# Substitutions in a minibinder designed against a Bacillaceae DUF4362 protein

Target, a DUF4362 domain-containing protein from Bacillaceae (possibly one domain of it): MKRKLMMGMNGFILCLGLAACNGTHKSNSAQTLPEYKPAVDDVIDTHGEVKNKSKFLTFLDHVKKGEPDQVRVVHYTTEGDPILHDLHYNGKEIYSTVDTRRDNFGDKKIYATICKTIVVTESNYVLTSCKDSTHDTSILTK

Starting binder, 77 residues: QALLDFRFVEEAFEKAGDPETIQAFMTFSAVLRNGKPSLDPESREILREGVKKENFKSFMKEYYPEYYEELLALLEQ

Predicted complex (target, then binder):
Amino acid sequence: MKRKLMMGMNGFILCLGLAACNGTHKSNSAQTLPEYKPAVDDVIDTHGEVKNKSKFLTFLDHVKKGEPDQVRVVHYTTEGDPILHDLHYNGKEIYSTVDTRRDNFGDKKIYATICKTIVVTESNYVLTSCKDSTHDTSILTK
Amino acid sequence: QALLDFRFVEEAFEKAGDPETIQAFMTFSAVLRNGKPSLDPESREILREGVKKENFKSFMKEYYPEYYEELLALLEQ
């Protein structure tokens, strides 16, 4: 169960529901994104070198079996900026967000889509049959 | 924590149905779980358009009013 509250990180979501967060926020854009610190279960992709790949492979296996699961893949740019790719499989579809707001050299967008499955090619793992039909999204190299 | 955010999106998807409304819900979910600054320009536009949608607005006000108030506060920044 994801409600684990094993650290104060869940307090971040709870903070959204608390008026205190509103009272302490400042309206200056550069100060509002906290530095990302990888979690122990994150899949870390550093220019194609992947740590904790077994967590992704477990996710892939659960998708094949129709079992709900989730995984975060953190892609580090050559400048060391983290891109957060979240995948959530609910037993039917894969919810995908790519949060690029910490990539100082990128467009700083959140890309959101819902896809049917993951295809394993010769070279990579790819989200396919996405409701945003213009692009397949590569997740990781093999 | 991340499961709660995606459950919110799943419920909204079942009720709302259209692609722009779903994109708004998923964008807001990512904002909630990954840090909510002042909104980046693209997220602000997606969410500004989202709150104009009656199905988005009605769902948020009825089922997730605290999140809806938080969203409106972010848009006013």
């Amino acid at each position: 169960m994801k409600r684990k509250l094993m650290m104060g990180m869940n307090g971040f979501i709870l903070c959204l529901g608390l008026a205190a967060c509103n009272g302490t926020h400042k309206s200056n854009s550069a100060q509002t994104l906290p530095e990302y610190k990888p979690a122990v279960d994150d899949v870390i992709d550093t220019h194609g070198e992947v740590k904790n790949k077994s967590k992704f492979l477990t996710f892939l296996d659960h998708v094949k079996k129709g079992e709900p699961d989730q995984v975060r893949v953190v892609h580090y740019t050559t400048e060391g900026d983290p891109i957060l790719h979240d995948l959530h499989y609910n037993g039917k579809e894969i919810y995908s967000t790519v949060d690029t707001r910490r990539d100082n050299f990128g467009d700083k967008k959140i890309y959101a889509t819902i896809c049917k499955t993951i295809v394993v090619t010769e070279s990579n793992y790819v989200l396919t049959s996405c409701k945003d039909s213009t692009h397949d999204t590569s997740i990781l190299t093999k | 924590q991340a499961l709660l955010d995606f459950r919110f999106v799943e419920e909204a998807f079942e009720k709302a149905g259209d692609p722009e409304t779903i994109q708004a819900f998923m964008t807001f979910s990512a904002v909630l779980r990954n840090g909510k600054p002042s909104l980046d320009p693209e997220s602000r536009e997606i969410l500004r358009e989202g709150v104009k949608k009656e199905n988005f607005k009605s769902f948020m006000k009825e089922y997730y009013p605290e999140y809806y108030e938080e969203l409106l506060a972010l848009l006013e920044q």

The site is a face of the target's β-strands and the loops beside it. It presents a largely nonpolar patch (Tyr95, Ile110, Ala112, Ile114), a polar stretch (Arg72, Asp86, Thr97, Asp99) and a basic loop region (Arg101, Arg102, Lys108, Lys109). The binder meets it with its first two helices, the following loop and the start of helix 3.

All structures and binding effects here are model predictions, not experimental findings. Each mutant is made from, and compared with, the best design so far, called the incumbent. Residues belong to the binder unless assigned to the target.

## 1. Position 36

With glutamate in place of Lys36, predicted binding is essentially unaffected. This loop lysine has no steady partner, and glutamate only grazes the target, including its Arg101. The pose shifts: Phe13 gains packing on target Tyr95, while Arg33 loses packing on target Asp86 and Gly35 its backbone hydrogen bond to target Arg101. The starting design remains the incumbent.

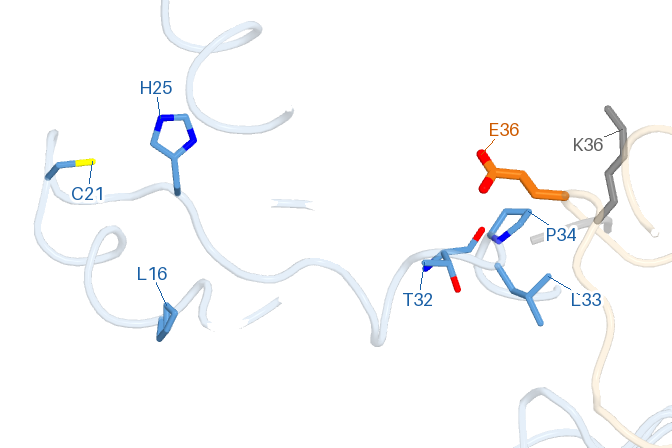
Glutamate in place of Lys36 near target Thr32, Leu33 and Pro34, with the old side chain gray, the new one orange and target residues blue. Here and below, any dashes link polar atoms that lie close in one sampled model; the text goes by what most predictions agree on, which may be fewer bonds.

## 2. Positions 1, 27 and 30

In the model, tyrosine in place of Gln1, methionine in place of Thr27 and glutamate in place of Ala30 render the binder less sticky toward the target. The mutant cannot be placed reliably. Gln1 and Thr27 make little or no contact, but Ala30, in helix 2, rests on target Thr97 and Ile110. An acid there, near target Asp99, may be unwelcome, though its effect is not isolated.

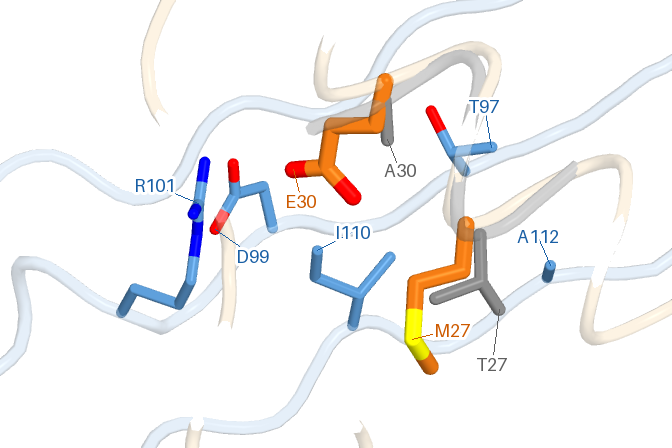
Glutamate in place of Ala30 and methionine in place of Thr27, overlaid on the earlier pose by target Thr97, Asp99, Ile110 and Ala112.

## 3. Position 40

Proline in place of Asp40 enhances predicted affinity. The loop aspartate lies against target Arg101 without forming a salt bridge. Proline keeps that packing and adds target Lys108, and in the shifted pose Thr27 settles on target Ile110. The ring probably stiffens the loop and suits the hydrocarbon stems of these basic side chains. This mutant becomes the incumbent.

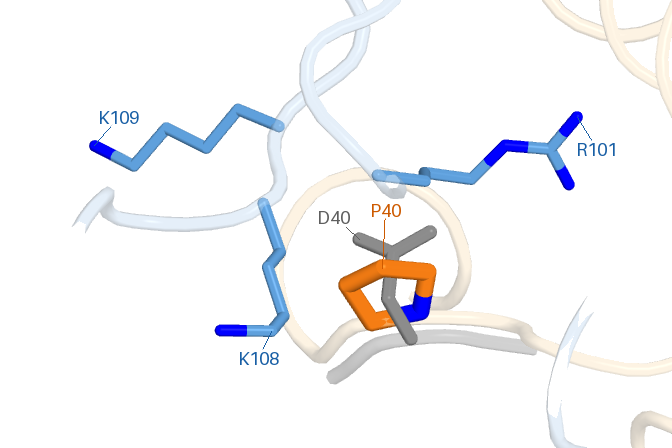
Proline in place of Asp40, with target Arg101, Lys108 and Lys109.

## 4. Positions 13, 23 and 38

With tyrosine in place of Phe13, arginine in place of Gln23 and asparagine in place of Ser38, computed binding is better than the incumbent's. In helix 1, the ring at 13 moves from target Tyr95 to target Ile114. In helix 2, Gln23 only skims target Ala112 and Asp132, whereas arginine packs on the first and forms a salt bridge with the second. Position 38 stays peripheral, and Arg33 loses packing on target Asp86. The new charge pair is a plausible contributor, but the credit cannot be divided. All three substitutions are carried forward.

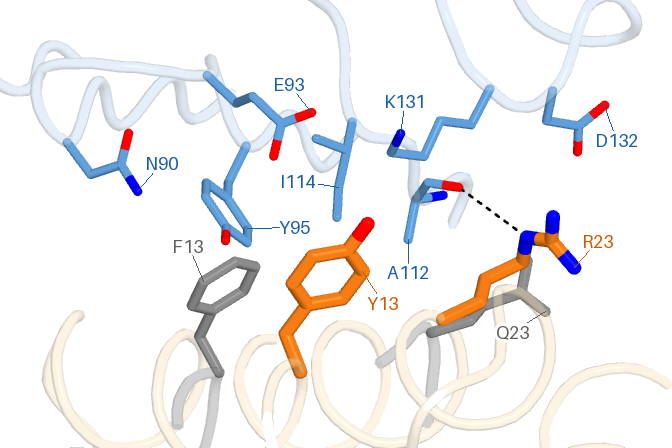
Tyrosine in place of Phe13 and arginine in place of Gln23, with target Tyr95, Ala112, Ile114 and Asp132.

## 5. Positions 22, 37 and 43

Phenylalanine in place of Ile22, tryptophan in place of Pro37 and phenylalanine in place of Ser43 amount to a large downgrade in predicted binding. No dependable complex emerges. Ile22 sits against target Ile114, while the other two touch the target only lightly. Three new aromatic groups may crowd the interface or disturb the binder's fold.

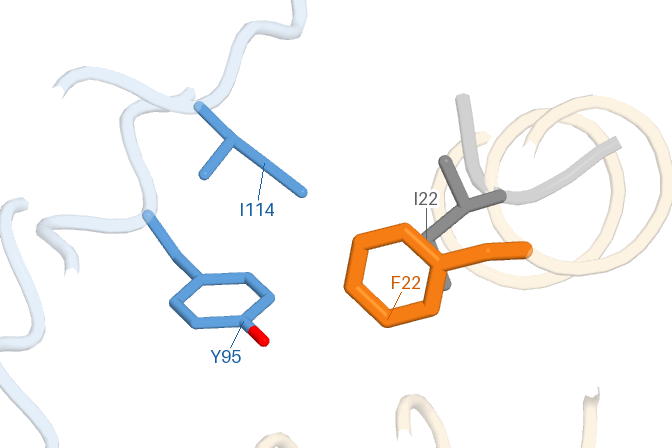
Phenylalanine in place of Ile22, overlaid on the earlier pose by target Tyr95 and Ile114.

## 6. Positions 13, 30 and 35

Introducing arginine in place of Tyr13, proline in place of Ala30 and leucine in place of Gly35 sharply lowers predicted affinity. The binder's placement becomes uncertain. In the incumbent, Tyr13 packs on target Ile114, Ala30 on target Thr97 and Ile110, and the Gly35 backbone hydrogen-bonds to target Arg101. Any of the changes could be responsible; proline, which lacks an amide hydrogen, tends to break helices.

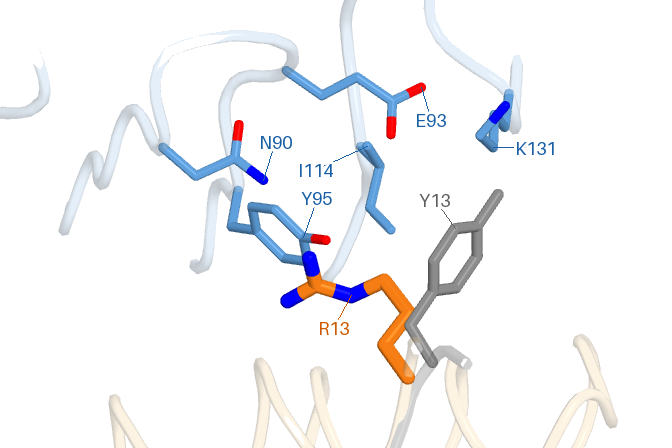
Arginine in place of Tyr13, overlaid on the earlier pose by target Glu93, Tyr95 and Ile114.

## 7. Position 26

With glutamate in place of Met26, modelled binding suffers greatly. Methionine extends from helix 2 across target Tyr95, Thr97, Ala112, Thr113 and Ile114, and without it the model finds no convincing arrangement. The likely cost is stripping water from a carboxylate on a patch that offers no counter-charge.

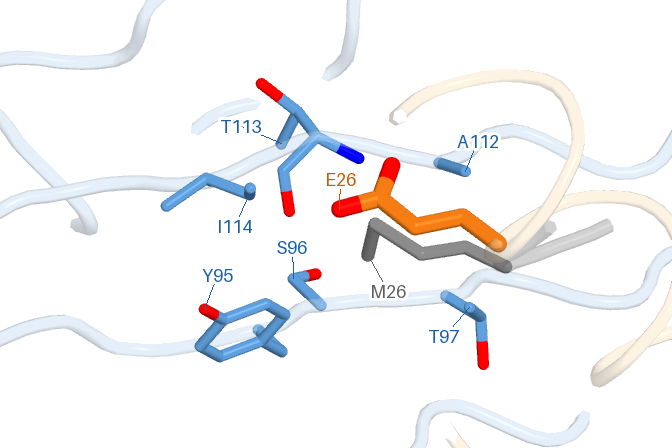
Glutamate in place of Met26, overlaid on the earlier pose by target Tyr95, Thr97, Ala112 and Ile114.

## 8. Position 35

Asparagine in place of Gly35 is predicted to make the binder much less sticky. The pose shifts, and position 35 trades its backbone hydrogen bond to target Arg101 for glancing contacts. Lys36 takes up a backbone bond to that arginine and Pro40 gains target Lys109, evidently without compensating. Glycine, just past helix 2, may allow a turn or a close approach that side chains hinder.

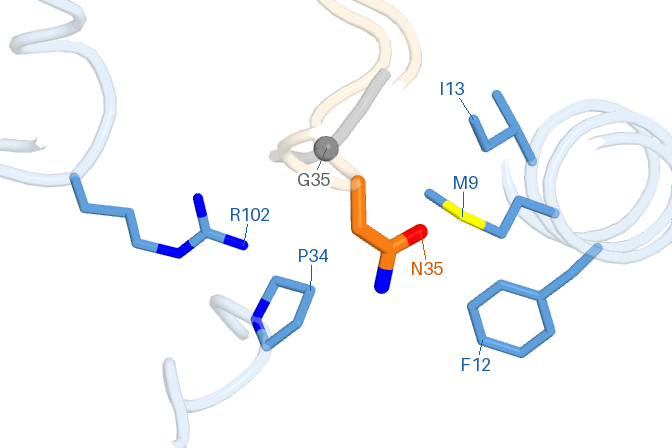
Asparagine in place of Gly35, with the old binder overlaid on the new pose near target Met9, Phe12, Pro34 and Arg102.

## 9. Position 35

Phenylalanine in place of Gly35 greatly reduces predicted affinity. Glycine's backbone bond to target Arg101 gives way to a complex too uncertain to interpret. An aromatic side chain thus fails to improve on glycine just as a polar one does, suggesting a constraint of shape more than polarity.

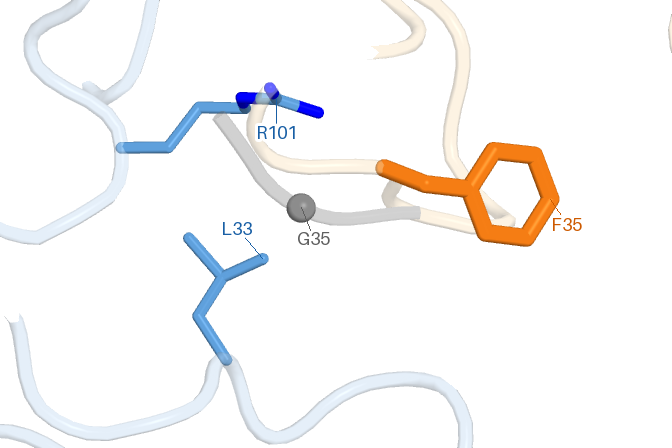
Phenylalanine in place of Gly35, with target Leu33 and Arg101.

## 10. Positions 22, 30 and 33

With asparagine in place of Ile22, leucine in place of Ala30 and serine in place of Arg33, computed binding is far worse than the incumbent's. No binding mode is well supported. Arg33, although close to the like charge of target Arg72, forms a salt bridge with target Asp86 and a hydrogen bond with target Thr97. Serine cannot replace that charge, asparagine is a poor match for target Ile114, and leucine may overfill alanine's space; these possibilities are not separated.

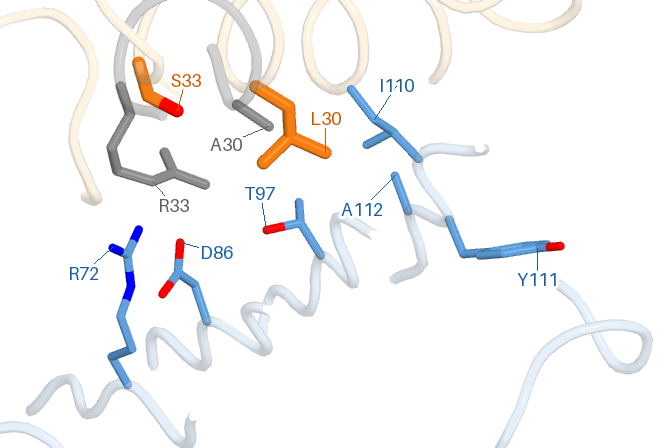
Leucine in place of Ala30 and serine in place of Arg33, overlaid on the earlier pose by target Arg72, Asp86, Thr97 and Ile110.

## 11. Positions 31, 34 and 43

Aspartate in place of Val31, histidine in place of Asn34 and tryptophan in place of Ser43 are a steep downgrade in modelled binding. The mutant has no trustworthy docked position. Val31 and Ser43 are marginal contacts, but Asn34, at the end of helix 2, hydrogen-bonds to target Arg72 and Asp99, packs on target Leu84 and makes a backbone bond with target Arg102. Disruption of this network is a reasonable, unproven explanation.

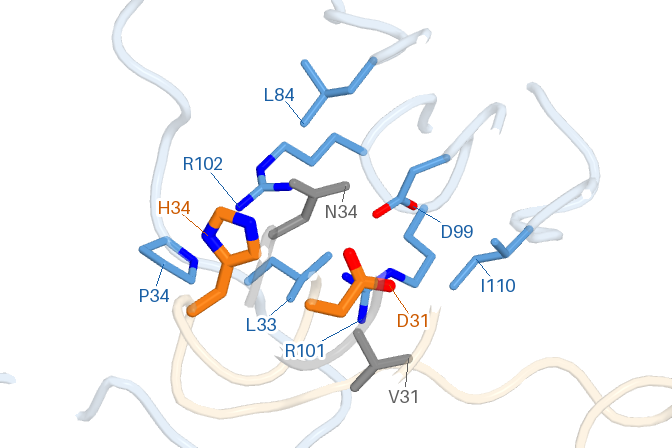
Histidine in place of Asn34 and aspartate in place of Val31, overlaid on the earlier pose by target Leu84, Asp99, Arg101 and Arg102.

## 12. Position 35

Introducing isoleucine in place of Gly35 lowers predicted affinity severely. Where glycine holds the loop against target Arg101, the mutant yields no credible pose. Branching next to the backbone restricts its angles, which would suit a tight turn poorly.

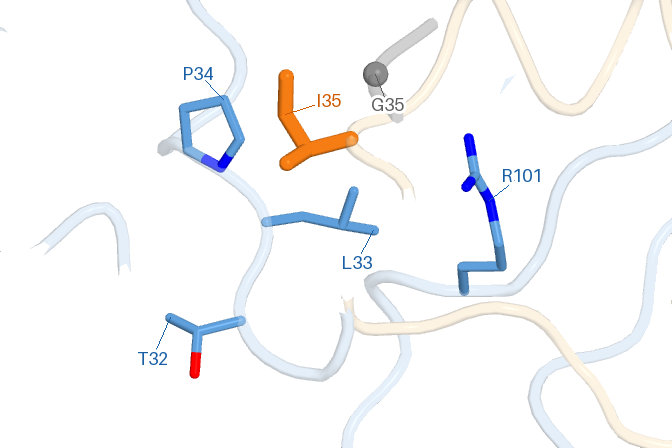
Isoleucine in place of Gly35, overlaid on the earlier pose by target Thr32, Leu33, Pro34 and Arg101.

## 13. Position 35

With leucine in place of Gly35, predicted binding suffers heavily. The complex is again unresolved, so the backbone bond to target Arg101 cannot be traced. Moving the branch outward does not help, and this substitution alone would suffice to explain the result of mutant 6.

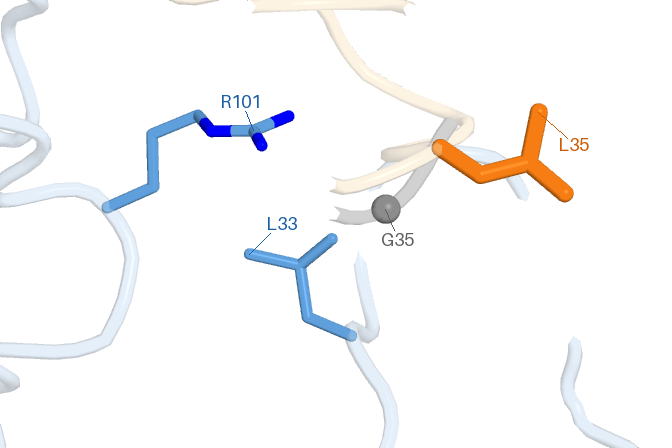
Leucine in place of Gly35, overlaid on the earlier pose by target Leu33 and Arg101.

## 14. Positions 6, 35 and 38

In the model, tryptophan in place of Phe6, glutamine in place of Gly35 and leucine in place of Asn38 leave the binder less sticky. Tryptophan keeps the helix 1 packing on target His88 and Tyr95 and adds target Asp86. Gln35 retains the backbone bond to target Arg101 and meets target Pro34, while Leu38 turns a passing contact with that arginine into packing and a backbone bond. These gains do not explain the decline. Strain from replacing glycine is possible, although the loop can evidently hold a side chain in this combination.

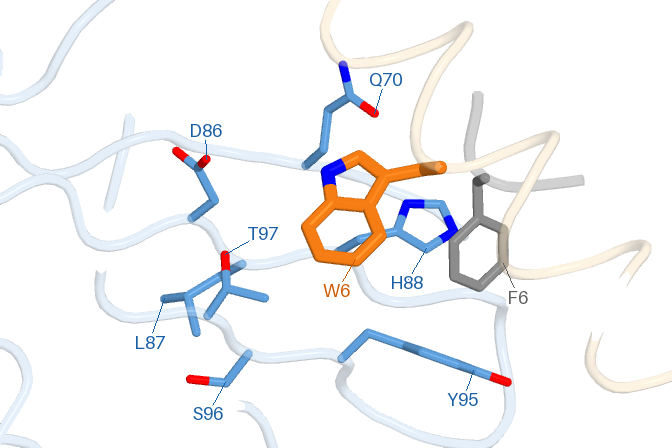
Tryptophan in place of Phe6, with target Asp86, His88 and Tyr95.

## 15. Position 34

Lysine in place of Asn34 strongly reduces computed affinity, and the binder's position becomes indeterminate. Asparagine's amide both accepts and donates hydrogen bonds, serving target Arg72 and Asp99 at once. Lysine is longer and only donates, and it probably brings unwanted positive charge toward the target's arginines.

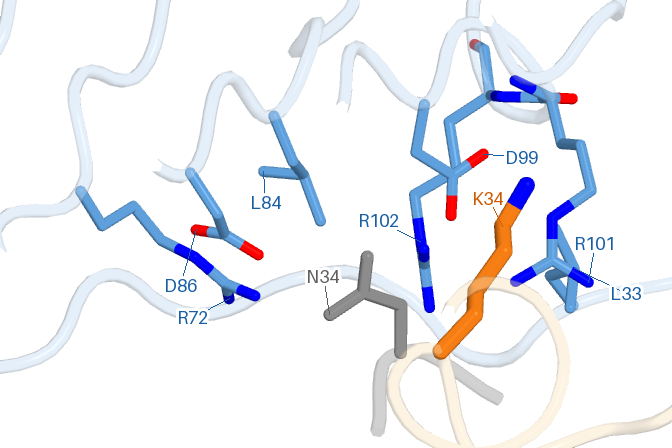
Lysine in place of Asn34, overlaid on the earlier pose by target Arg72, Asp99 and Arg102.

## 16. Position 30

With valine in place of Ala30, predicted binding is far better than the incumbent's. Valine keeps alanine's packing on target Thr97 and Ile110 and extends it to target Asp99. Arg33 regains packing on target Asp86, Pro37 forms a backbone bond with target Arg101, and Pro40 meets target Lys109. The two added methyl groups appear to fill a small gap and seat the neighboring residues more snugly. Glutamate, proline and leucine were tried here only alongside other changes, so the limit on size remains uncertain. This mutant becomes the incumbent.

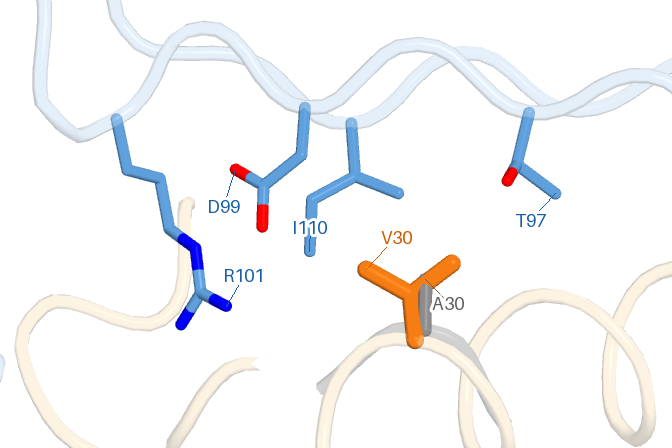
Valine in place of Ala30, with target Thr97, Asp99, Arg101 and Ile110.

## 17. Position 13

Glutamine in place of Tyr13 is a major downgrade in predicted binding. In the present incumbent, tyrosine packs on target Tyr95 and Ile114 and hydrogen-bonds to target Glu93. Glutamine makes only faint contacts, the pose moves, and Arg33 loses packing on target Asp86. Since phenylalanine also packs here, the aromatic ring seems to be what a flexible polar side chain cannot replace.

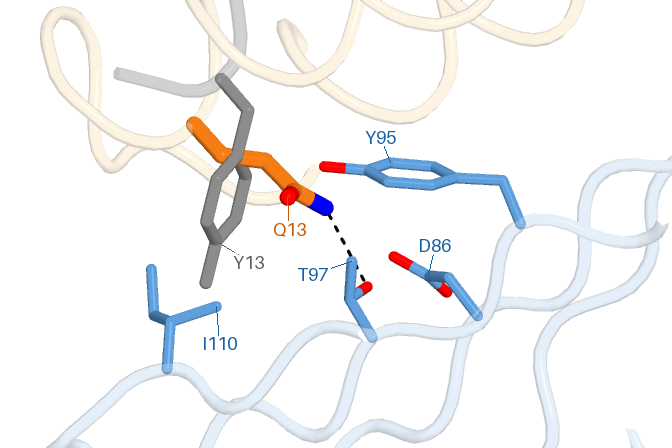
Glutamine in place of Tyr13, with the old binder overlaid on the new pose near target Asp86, Tyr95, Thr97 and Ile110.

## 18. Position 34

Introducing aspartate in place of Asn34 lowers modelled affinity drastically. The shape is nearly the same, but the hydrogen bonds vanish and a negative charge now faces target Asp99. As the pose shifts, Arg33 loses its packing on target Asp86 and its hydrogen bond to target Thr97, and Pro37 leaves target Thr32. With lysine also disfavored, this position appears to need a neutral amide.

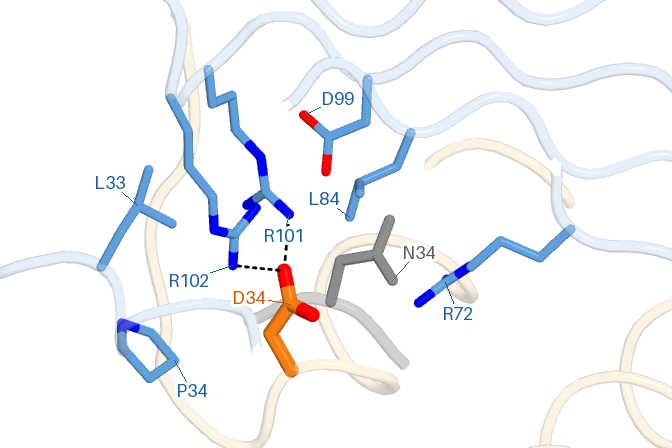
Aspartate in place of Asn34, with target Arg72, Leu84, Asp99 and Arg102.

## 19. Positions 22, 34 and 43

With alanine in place of Ile22, aspartate in place of Asn34 and asparagine in place of Ser43, predicted binding suffers badly. Alanine no longer reaches target Ile114, position 43 loses its slight contact, and Asp34 again confronts target Asp99. In the altered pose Arg23 gains packing on target Ala112, but Arg33 suffers the same losses as in mutant 18 and Pro40 leaves target Arg101. Aspartate alone is enough to account for the decline.

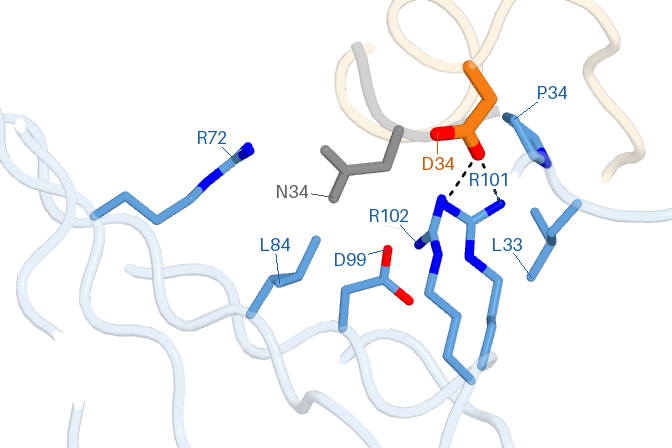
Aspartate in place of Asn34 in the triple mutant, with target Arg72, Leu84, Asp99 and Arg102.

## The resulting design

Mutant 16 is the best design overall, with a confidently modelled interface and far better predicted binding than the start. It carries Tyr13, Arg23, Val30, Asn38 and Pro40.

Final sequence: QALLDFRFVEEAYEKAGDPETIRAFMTFSVVLRNGKPNLPPESREILREGVKKENFKSFMKEYYPEYYEELLALLEQ

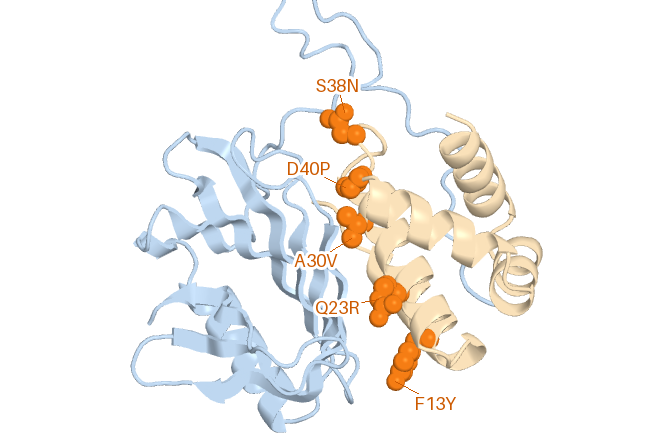
The final complex, with the target pale blue, the binder pale orange and side chains that differ from the start as orange spheres.

## What the target wants from a binder

The predictions favor nonpolar cover over the target's Tyr95, Ala112 and Ile114, centered on Met26 and an aromatic ring at 13, with Phe6, Val9 and Ile22 alongside. At 30 they favor compact, branched valine against target Thr97 and Ile110.

In the polar stretch they favor the neutral amide of Asn34 between target Arg72 and Asp99, with Arg33 paired to target Asp86. Salt bridges from Arg23 to target Asp132 and from Glu42 to target Lys109 line the edges, though none of these charge pairs is tested alone. Against the target's basic loop, the preferred residues are glycine at 35 and proline at 40, while 36 tolerates a charge reversal.

The changes to avoid, on these predictions, are an acid at 26, either charge at 34, loss of the ring at 13 and any of the side chains tried at 35.